Biochemist: How does a nanobody hold a surface where acidic side chains, which need water or polar partners, lie beside hydrophobic ones that favor burial? That is the problem at this site on a polymerase beta nucleotidyltransferase domain-containing protein from uncultured Candidatus Thioglobus sp.

The target sequence is: MRISPEMRQYFKSACQNVEDKAFLFGSRANDSKRGGDIDVFILSNKHYDSDTVRTIRAKFMQKFGWQKLDLINWTFDEKNTFKDLVMDEAIEL

The starting nanobody is: QVQLVESGGGLVQPGGSLRLSCVDSRSISDSLVKNWYRQAPGKERELVAALYRSTILVYADSVKGRFTISRDNAKNTVYLQMRDLKPEDTAVYYCNLSSPYNDGSGPWGQGTQVTVSS

Modelled complex:
């Protein structure tokens, strides 16, 4: 896993509820390549509204500067092919 | 209307190679999942490979080590490099772009036939 402790803590604290979980996936989760995109998803019992996700992204950029960040929110129970594919490689933050 | 165009299919002998291309006339967004599916006669369409941004999400077990998915951002093109082709790889191959939030959405191409025959 290749993100700074500060970024890891940011995503953990960005979860809106205590039961929510943040995960890293993509190149920084299971690849030793230099650089690359930051790909994070948060699991929650209900979908966040779009303003919440947008705010988490905006505050990330304010704190860490511009990064290639993709932030996705899914619910724990929702069925989604892309979610299933990334869960196999994801690392909980 | 769908504007994805697959190409590169054809007839090839077992053990041969083909490279499939999928071109979007507009642009291929990084935020979309780039998929290759195939459908053999009488069978359901199956996911062969999926790419999200720079990360390969999956290869079907039957093609691991033989097929490689990639993209060229400058050409708005997604590729499927197929090596060591086998008769069971015979199918129509489809390119698909889908949203992380909406399964099965996004445009599909018309498909390109791959036939592996001795």
């Amino acid at each position: 896993m290749r993100i700074s402790p500060e970024m890891r803590q940011y995503f953990k604290s960005a979860c809106q509820n205590v039961e929510d979980k943040a995960f890293l996936f993509g190149s920084r989760a299971n690849d030793s390549k230099r650089g690359g995109d930051i790909d994070v998803f948060i699991l929650s019992n209900k979908h966040y509204d779009s303003d919440t996700v947008r705010t988490i992204r905006a505050k990330f950029m304010q704190k860490f500067g511009w990064q290639k960040l993709d932030l996705i929110n899914w619910t724990f129970d929702e069925k989604n092919t892309f979610k299933d594919l990334v869960m196999d490689e994801a690392i909980e933050l | 209307q769908v504007q994805l165009v697959e190409s590169g299919g054809g007839l090839v002998q077992p053990g041969g190679s083909l490279r499939l291309s999928c071109v979007d006339s507009r642009s291929i967004s990084d935020s979309l999942v780039k998929n290759w599916y195939r459908q053999a006669p009488g069978k359901e369409r199956e996911l062969v490979a999926a790419l999200y941004r720079s990360t390969i999400l999956v290869y079907a077990d039957s093609v691991k080590g033989r097929f490689t998915i990639s993209r060229d951002n400058a050409k708005n093109t997604v590729y499927l490099q197929m090596r060591d082709l086998k008769p069971e790889d015979t199918a129509v191959y489809y390119c698909n772009l889908s949203s992380p939030y909406n399964d099965g959405s996004g445009p599909w191409g018309q498909g390109t036939q791959v036939t592996v025959s001795s």

Structural biologist: All structures and binding outcomes here are computed predictions, not measurements. Numbering is sequential along each chain, with no antibody scheme. Each variant is made from the running best and compared with it.

Biochemist: What does Tyr101Gly/Asp103Arg do in the binder's CDR3?

Structural biologist: It ranks worse than the start. It removes a ring and reverses a charge, but neither design has a reliable pose, so contacts cannot explain the result.

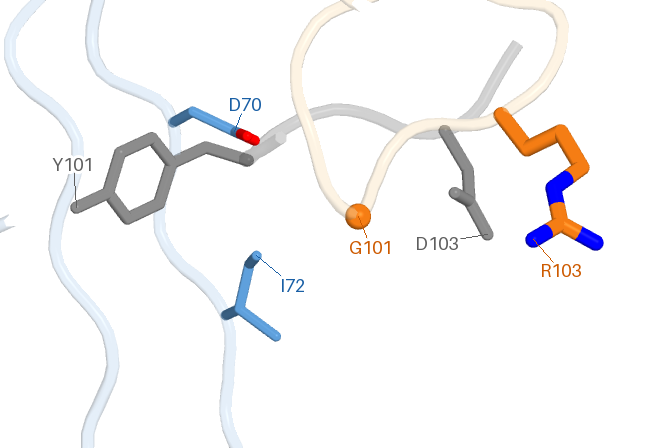
Tyr101Gly/Asp103Arg near target Asp70 and Ile72, with the old binder laid onto the new pose, old side chains gray, new ones orange and target residues blue. Dashes in these pictures mark polar contacts in a single prediction; the description keeps to bonds found in a majority of the models.

Biochemist: And Tyr52Phe/Asn102Val, in CDR2 and CDR3?

Structural biologist: That is expected to hurt. Both mutations remove polar groups, and the binder's placement remains uncertain.

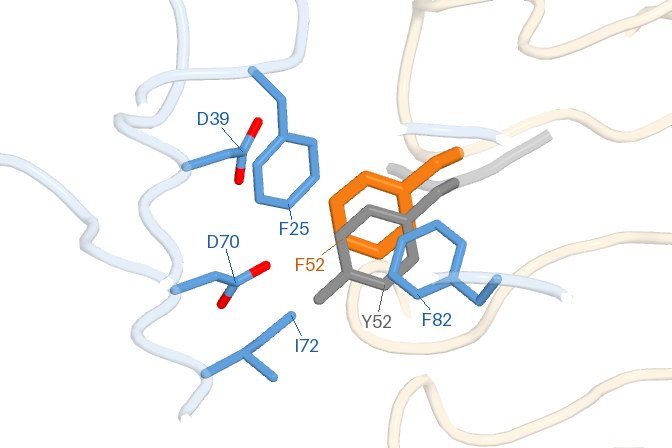
Tyr52Phe with target Phe25, Asp39, Asp70, Ile72 and Phe82.

Biochemist: What about Ser54Glu/Tyr101Thr, in the same loops?

Structural biologist: It is inferior by the score. CDR2 gains an acid and CDR3 loses a ring, with no dependable structure to show which matters.

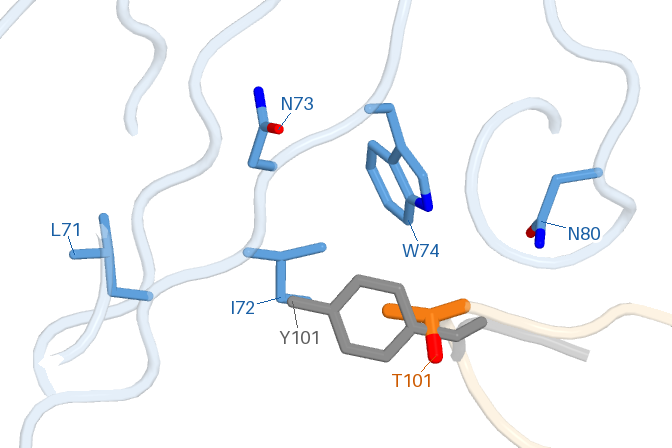
Tyr101Thr beside target Ile72, Asn73 and Trp74.

Biochemist: How does Tyr101Val/Asp103Asn fare?

Structural biologist: It is predicted to be damaging, so the start remains the running best. Shrinking one CDR3 side chain and neutralizing another leaves the pose unresolved.

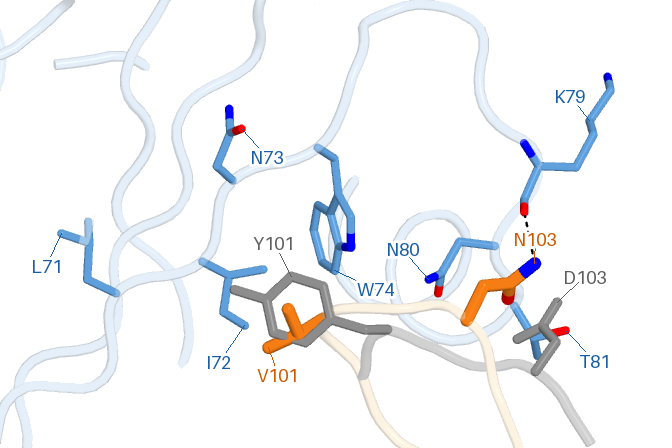
Tyr101Val/Asp103Asn with target Ile72, Trp74, Asn80 and Thr81.

Biochemist: And Ala50Leu/Tyr59Leu, both in CDR2?

Structural biologist: This ranks better and becomes the running best. A credible pose appears, with binder Leu50 against Phe82 on a target helix, while Leu59 makes no consistent contact. Leucine plausibly reaches a hydrophobic surface that alanine cannot, though either mutation could contribute.

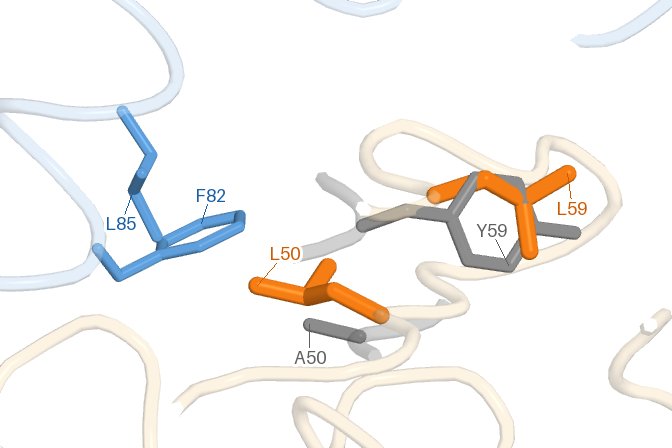
Ala50Leu/Tyr59Leu with target Phe82 and Leu85.

Biochemist: What comes of Leu50Thr/Val58Ser?

Structural biologist: It ranks worse. Binder Leu50 and Val58 rest against target Phe82 and Leu85 respectively, and the variant cannot be placed reliably. Smaller, polar side chains probably cover that greasy patch poorly.

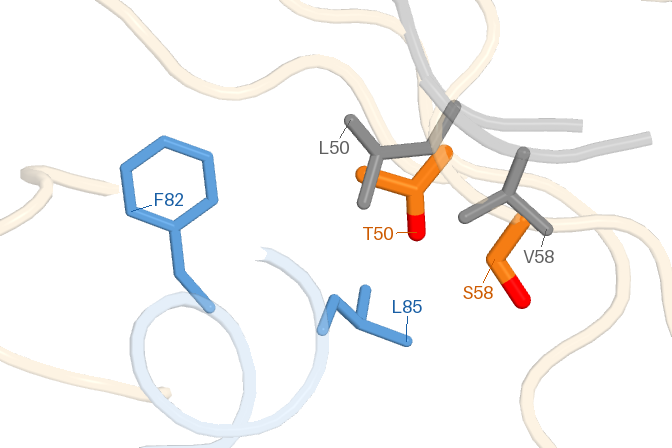
Leu50Thr/Val58Ser with target Phe82 and Leu85.

Biochemist: And Leu50Val/Tyr101Thr?

Structural biologist: The pair is expected to hurt, and the pose becomes uncertain. Valine shortens the side chain facing target Phe82. Threonine replaces a tyrosine that lies against target Ile72 and Trp74 and hydrogen-bonds to the Asn73 backbone. Both replacements may lack the necessary reach.

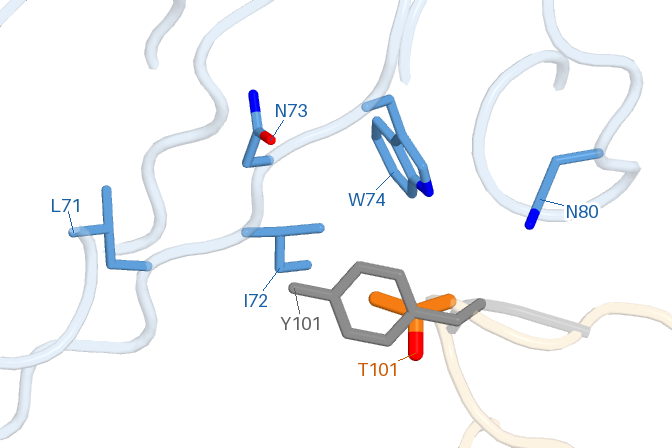
Tyr101Thr near target Ile72, Asn73 and Trp74.

Biochemist: How about Pro100Ser/Tyr101Asp in CDR3?

Structural biologist: It is predicted to be damaging. Binder Pro100 nestles against target Ile72 and Phe82, while its backbone hydrogen-bonds to Trp74 and Asn80. Serine may loosen the loop, and aspartate would put charge where the tyrosine meets hydrophobic residues, but there is no trustworthy new pose to check.

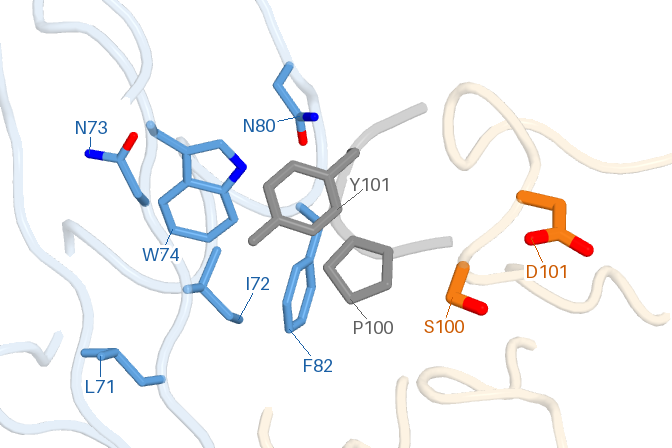
Pro100Ser/Tyr101Asp laid onto the earlier design's pose, with target Ile72, Trp74, Asn80 and Phe82.

Biochemist: What does Ile56Ser/Asp103Met do, across CDR2 and CDR3?

Structural biologist: It is superior by the score and is carried forward. Binder Asp103 touches target Asn80 and hydrogen-bonds to Thr81, whereas methionine leans on Phe82, whose ring suits a flexible, nonpolar chain. Position 56 has no persistent contact before or after.

Elsewhere, binder Arg53, Leu59 and Tyr101 gain contacts with target Asp39, Leu85 and Asn73 respectively, while others disappear, including binder Leu47 against Leu85. The gain therefore cannot be assigned to methionine alone.

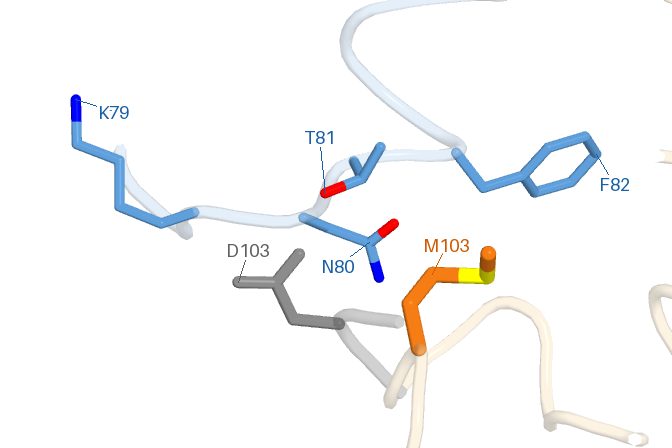
Asp103Met with target Asn80, Thr81 and Phe82.

Biochemist: And Ser31Leu/Tyr52Phe, in CDR1 and CDR2?

Structural biologist: That ranks far worse, with no reliable pose. Binder Ser31 only grazes target Asp70, but Tyr52 hydrogen-bonds to it while sitting among Phe25, Ile72 and Phe82. Phenylalanine keeps the ring without the hydroxyl, perhaps leaving the acid short of a partner. Leucine nearby could compound that.

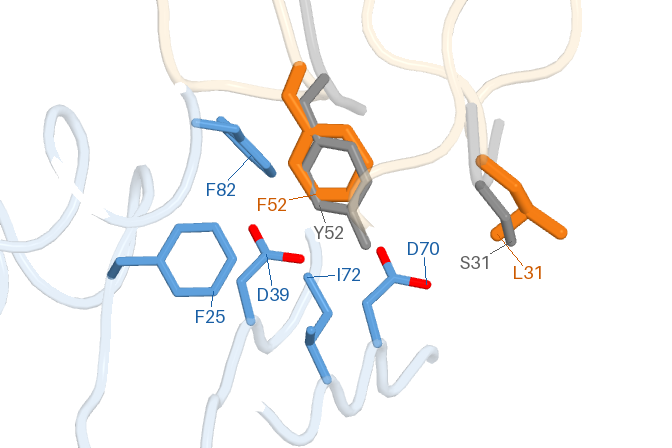
Ser31Leu/Tyr52Phe with target Phe25, Asp70, Ile72 and Phe82.

Biochemist: What about Tyr52Leu/Arg53Val?

Structural biologist: It is expected to hurt badly. Binder Arg53 forms salt bridges with target Asp37 and Asp39 and a hydrogen bond to the Lys68 backbone. Aliphatic side chains can replace neither these nor the tyrosine's hydrogen bond, which may be why no convincing pose remains.

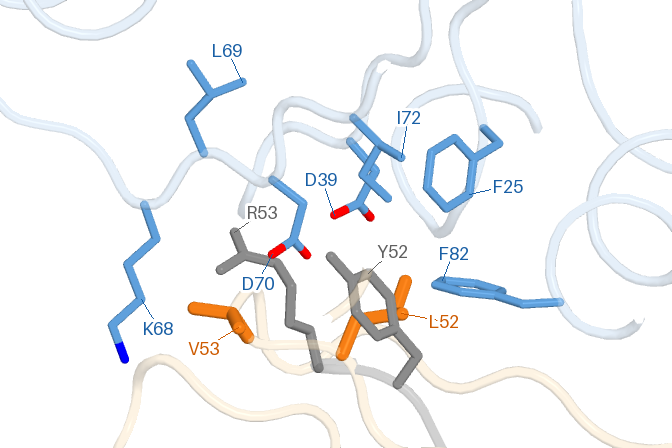
Tyr52Leu/Arg53Val with target Phe25, Asp39, Lys68 and Asp70.

Biochemist: How does Leu50Ala/Ser54Asp compare?

Structural biologist: It is inferior by the score. Alanine gives up target Phe82 and merely brushes Leu85. Binder Ser54 has a backbone hydrogen bond to target Asp37; aspartate bonds to Ser27 instead and brings negative charge close to Asp37 and Asp39. Repulsion and lost packing probably outweigh the new contacts, such as binder Leu57 on target Phe82.

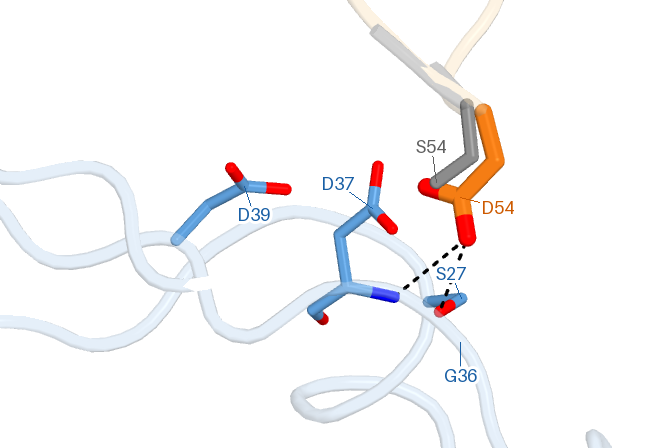
Ser54Asp with target Ser27, Asp37 and Asp39.

Biochemist: And Leu50Trp/Tyr52His?

Structural biologist: This is predicted to be severely damaging. Tryptophan may be too bulky for leucine's place beside target Phe82, and histidine may not reproduce tyrosine's packing or its bond to Asp70. Without a settled pose, both ideas are inferences.

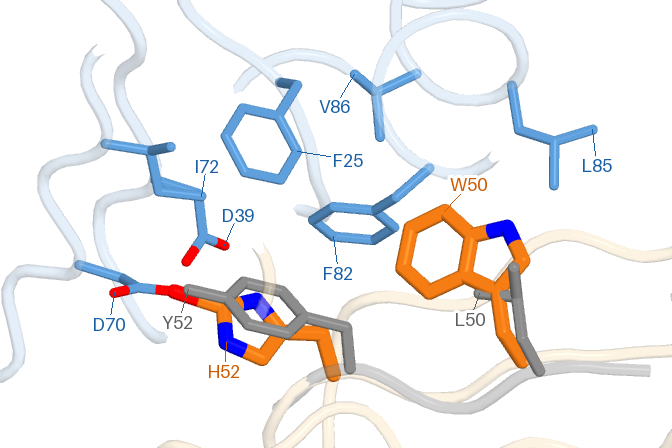
Leu50Trp/Tyr52His with target Phe25, Asp70, Phe82 and Leu85.

Biochemist: What happens with Leu50Ala/Leu57Ala in CDR2?

Structural biologist: It ranks far worse, and its placement is doubtful. The leucines cover target Phe82 and Leu85 respectively. Since binder Leu57 moves onto Phe82 in the Leu50Ala/Ser54Asp variant, trimming both may remove a fallback.

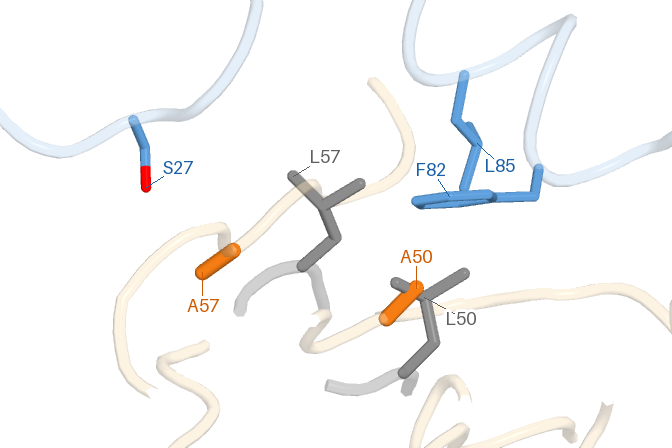
Leu50Ala/Leu57Ala with target Ser27, Phe82 and Leu85.

Biochemist: And Val33Thr/Tyr52Ser, in CDR1 and CDR2?

Structural biologist: It is predicted to be advantageous and becomes the running best. Threonine, shaped much like valine, keeps the contact with target Phe82. Serine gives up the ring's packing and hydrogen-bonds to target Asp39 instead of Asp70.

The pose shifts too. Binder Leu47 meets target Thr81 and Leu85, while binder Arg53 loses its Asp37 salt bridge and its packing against Asp37 and Asp39, gaining a backbone hydrogen bond to Asp70. Phenylalanine, leucine and histidine at 52 all appear in poorer variants, so a hydroxyl may matter more than a ring, though each comes with another mutation.

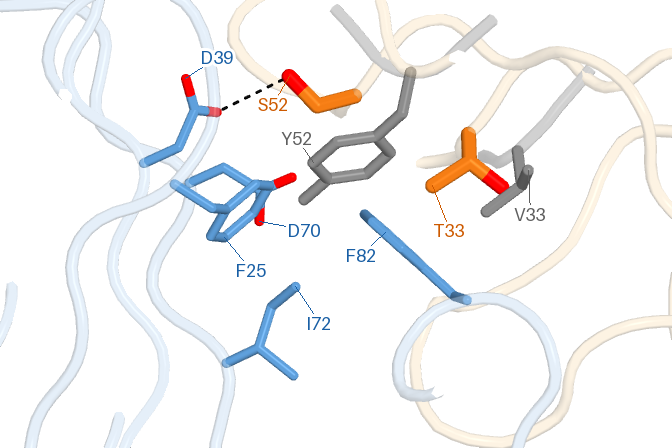
Val33Thr/Tyr52Ser with target Phe25, Asp39, Asp70 and Phe82.

Biochemist: What about Thr33Gln/Tyr101Trp?

Structural biologist: It is far inferior by the score. Binder Thr33 adjoins target Phe82, and Tyr101 lies along Ile72 and Asn73, bonding to the latter's backbone. Both replacements are larger, and tryptophan lacks the hydroxyl. Crowding or a lost bond could explain why the pose is no longer dependable.

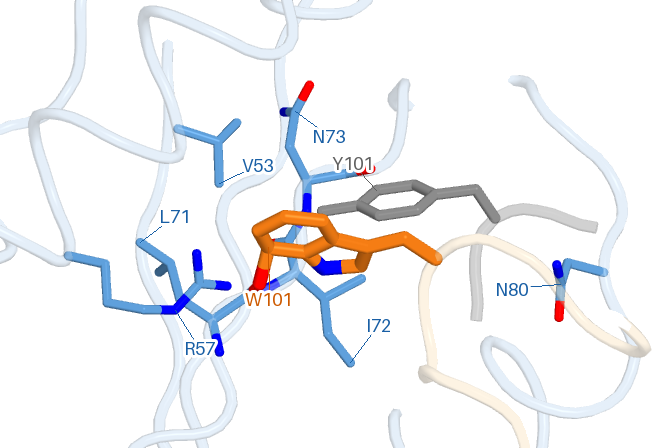
Tyr101Trp with target Leu71, Ile72, Asn73 and Asn80.

Biochemist: How does Thr55Asn/Leu57Ala fare in CDR2?

Structural biologist: It is expected to help, and both mutations are kept. Position 55 skims target Asp37 and Lys68 either way. In the shifted pose, binder Leu57 has no stable contact, so it may now be dispensable; alanine just grazes target Gly26. Binder Tyr101 regains contact with target Trp74, but the local changes do not clearly explain the improvement.

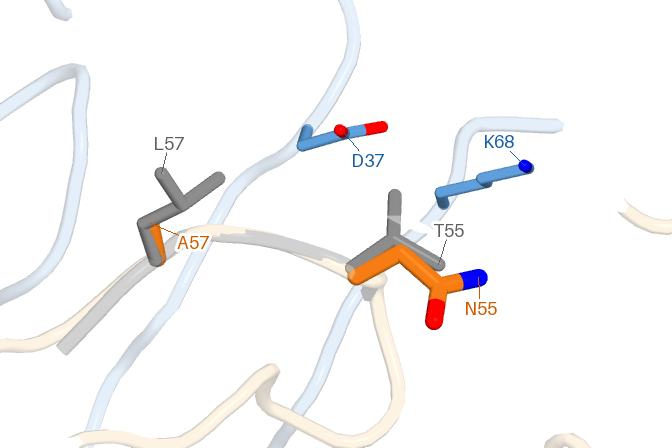
Thr55Asn/Leu57Ala with target Asp37 and Lys68.

Biochemist: Which design is best overall?

Structural biologist: That one, carrying Val33Thr/Ala50Leu/Tyr52Ser/Thr55Asn/Ile56Ser/Leu57Ala/Tyr59Leu/Asp103Met. It ranks far better than the start, and its interface is predicted with confidence.

Its sequence is: QVQLVESGGGLVQPGGSLRLSCVDSRSISDSLTKNWYRQAPGKERELVALLSRSNSAVLADSVKGRFTISRDNAKNTVYLQMRDLKPEDTAVYYCNLSSPYNMGSGPWGQGTQVTVSS

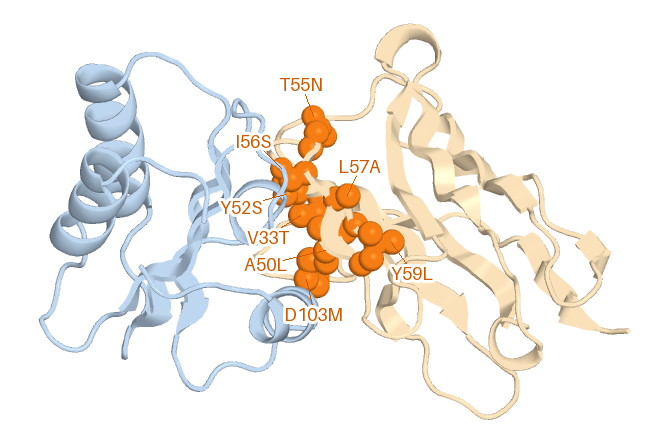
The whole final complex, with the target pale blue, the binder pale orange and side chains that differ from the start as orange spheres.

Biochemist: So what does this target want from a binder?

Structural biologist: The predictions favor close, mostly nonpolar packing over the target's helical patch. Binder Thr33, Leu50, Pro100 and Met103 surround target Phe82, while Leu50, Val58 and framework Leu47 cover target Leu85. Along the target strand from Ile72 to Trp74, they favor keeping Pro100 and Tyr101, which combine packing with hydrogen bonds. Every variant replacing that tyrosine ranks worse.

Facing the acids, they favor hydrogen-bond donors and positive charge. Binder Ser52, Ser54 and Ser56 bond to target Asp39, while binder Arg53 and framework Lys64 form salt bridges with target Asp70 and Glu89 respectively.

Because the mutations come in pairs, single-position rules remain inferences. With that caution, the predictions argue against an acid at binder position 54, nonpolar replacements at 52 and 53, a small polar residue at 58, extra bulk at 33, and either shrinking or enlarging the leucine at 50.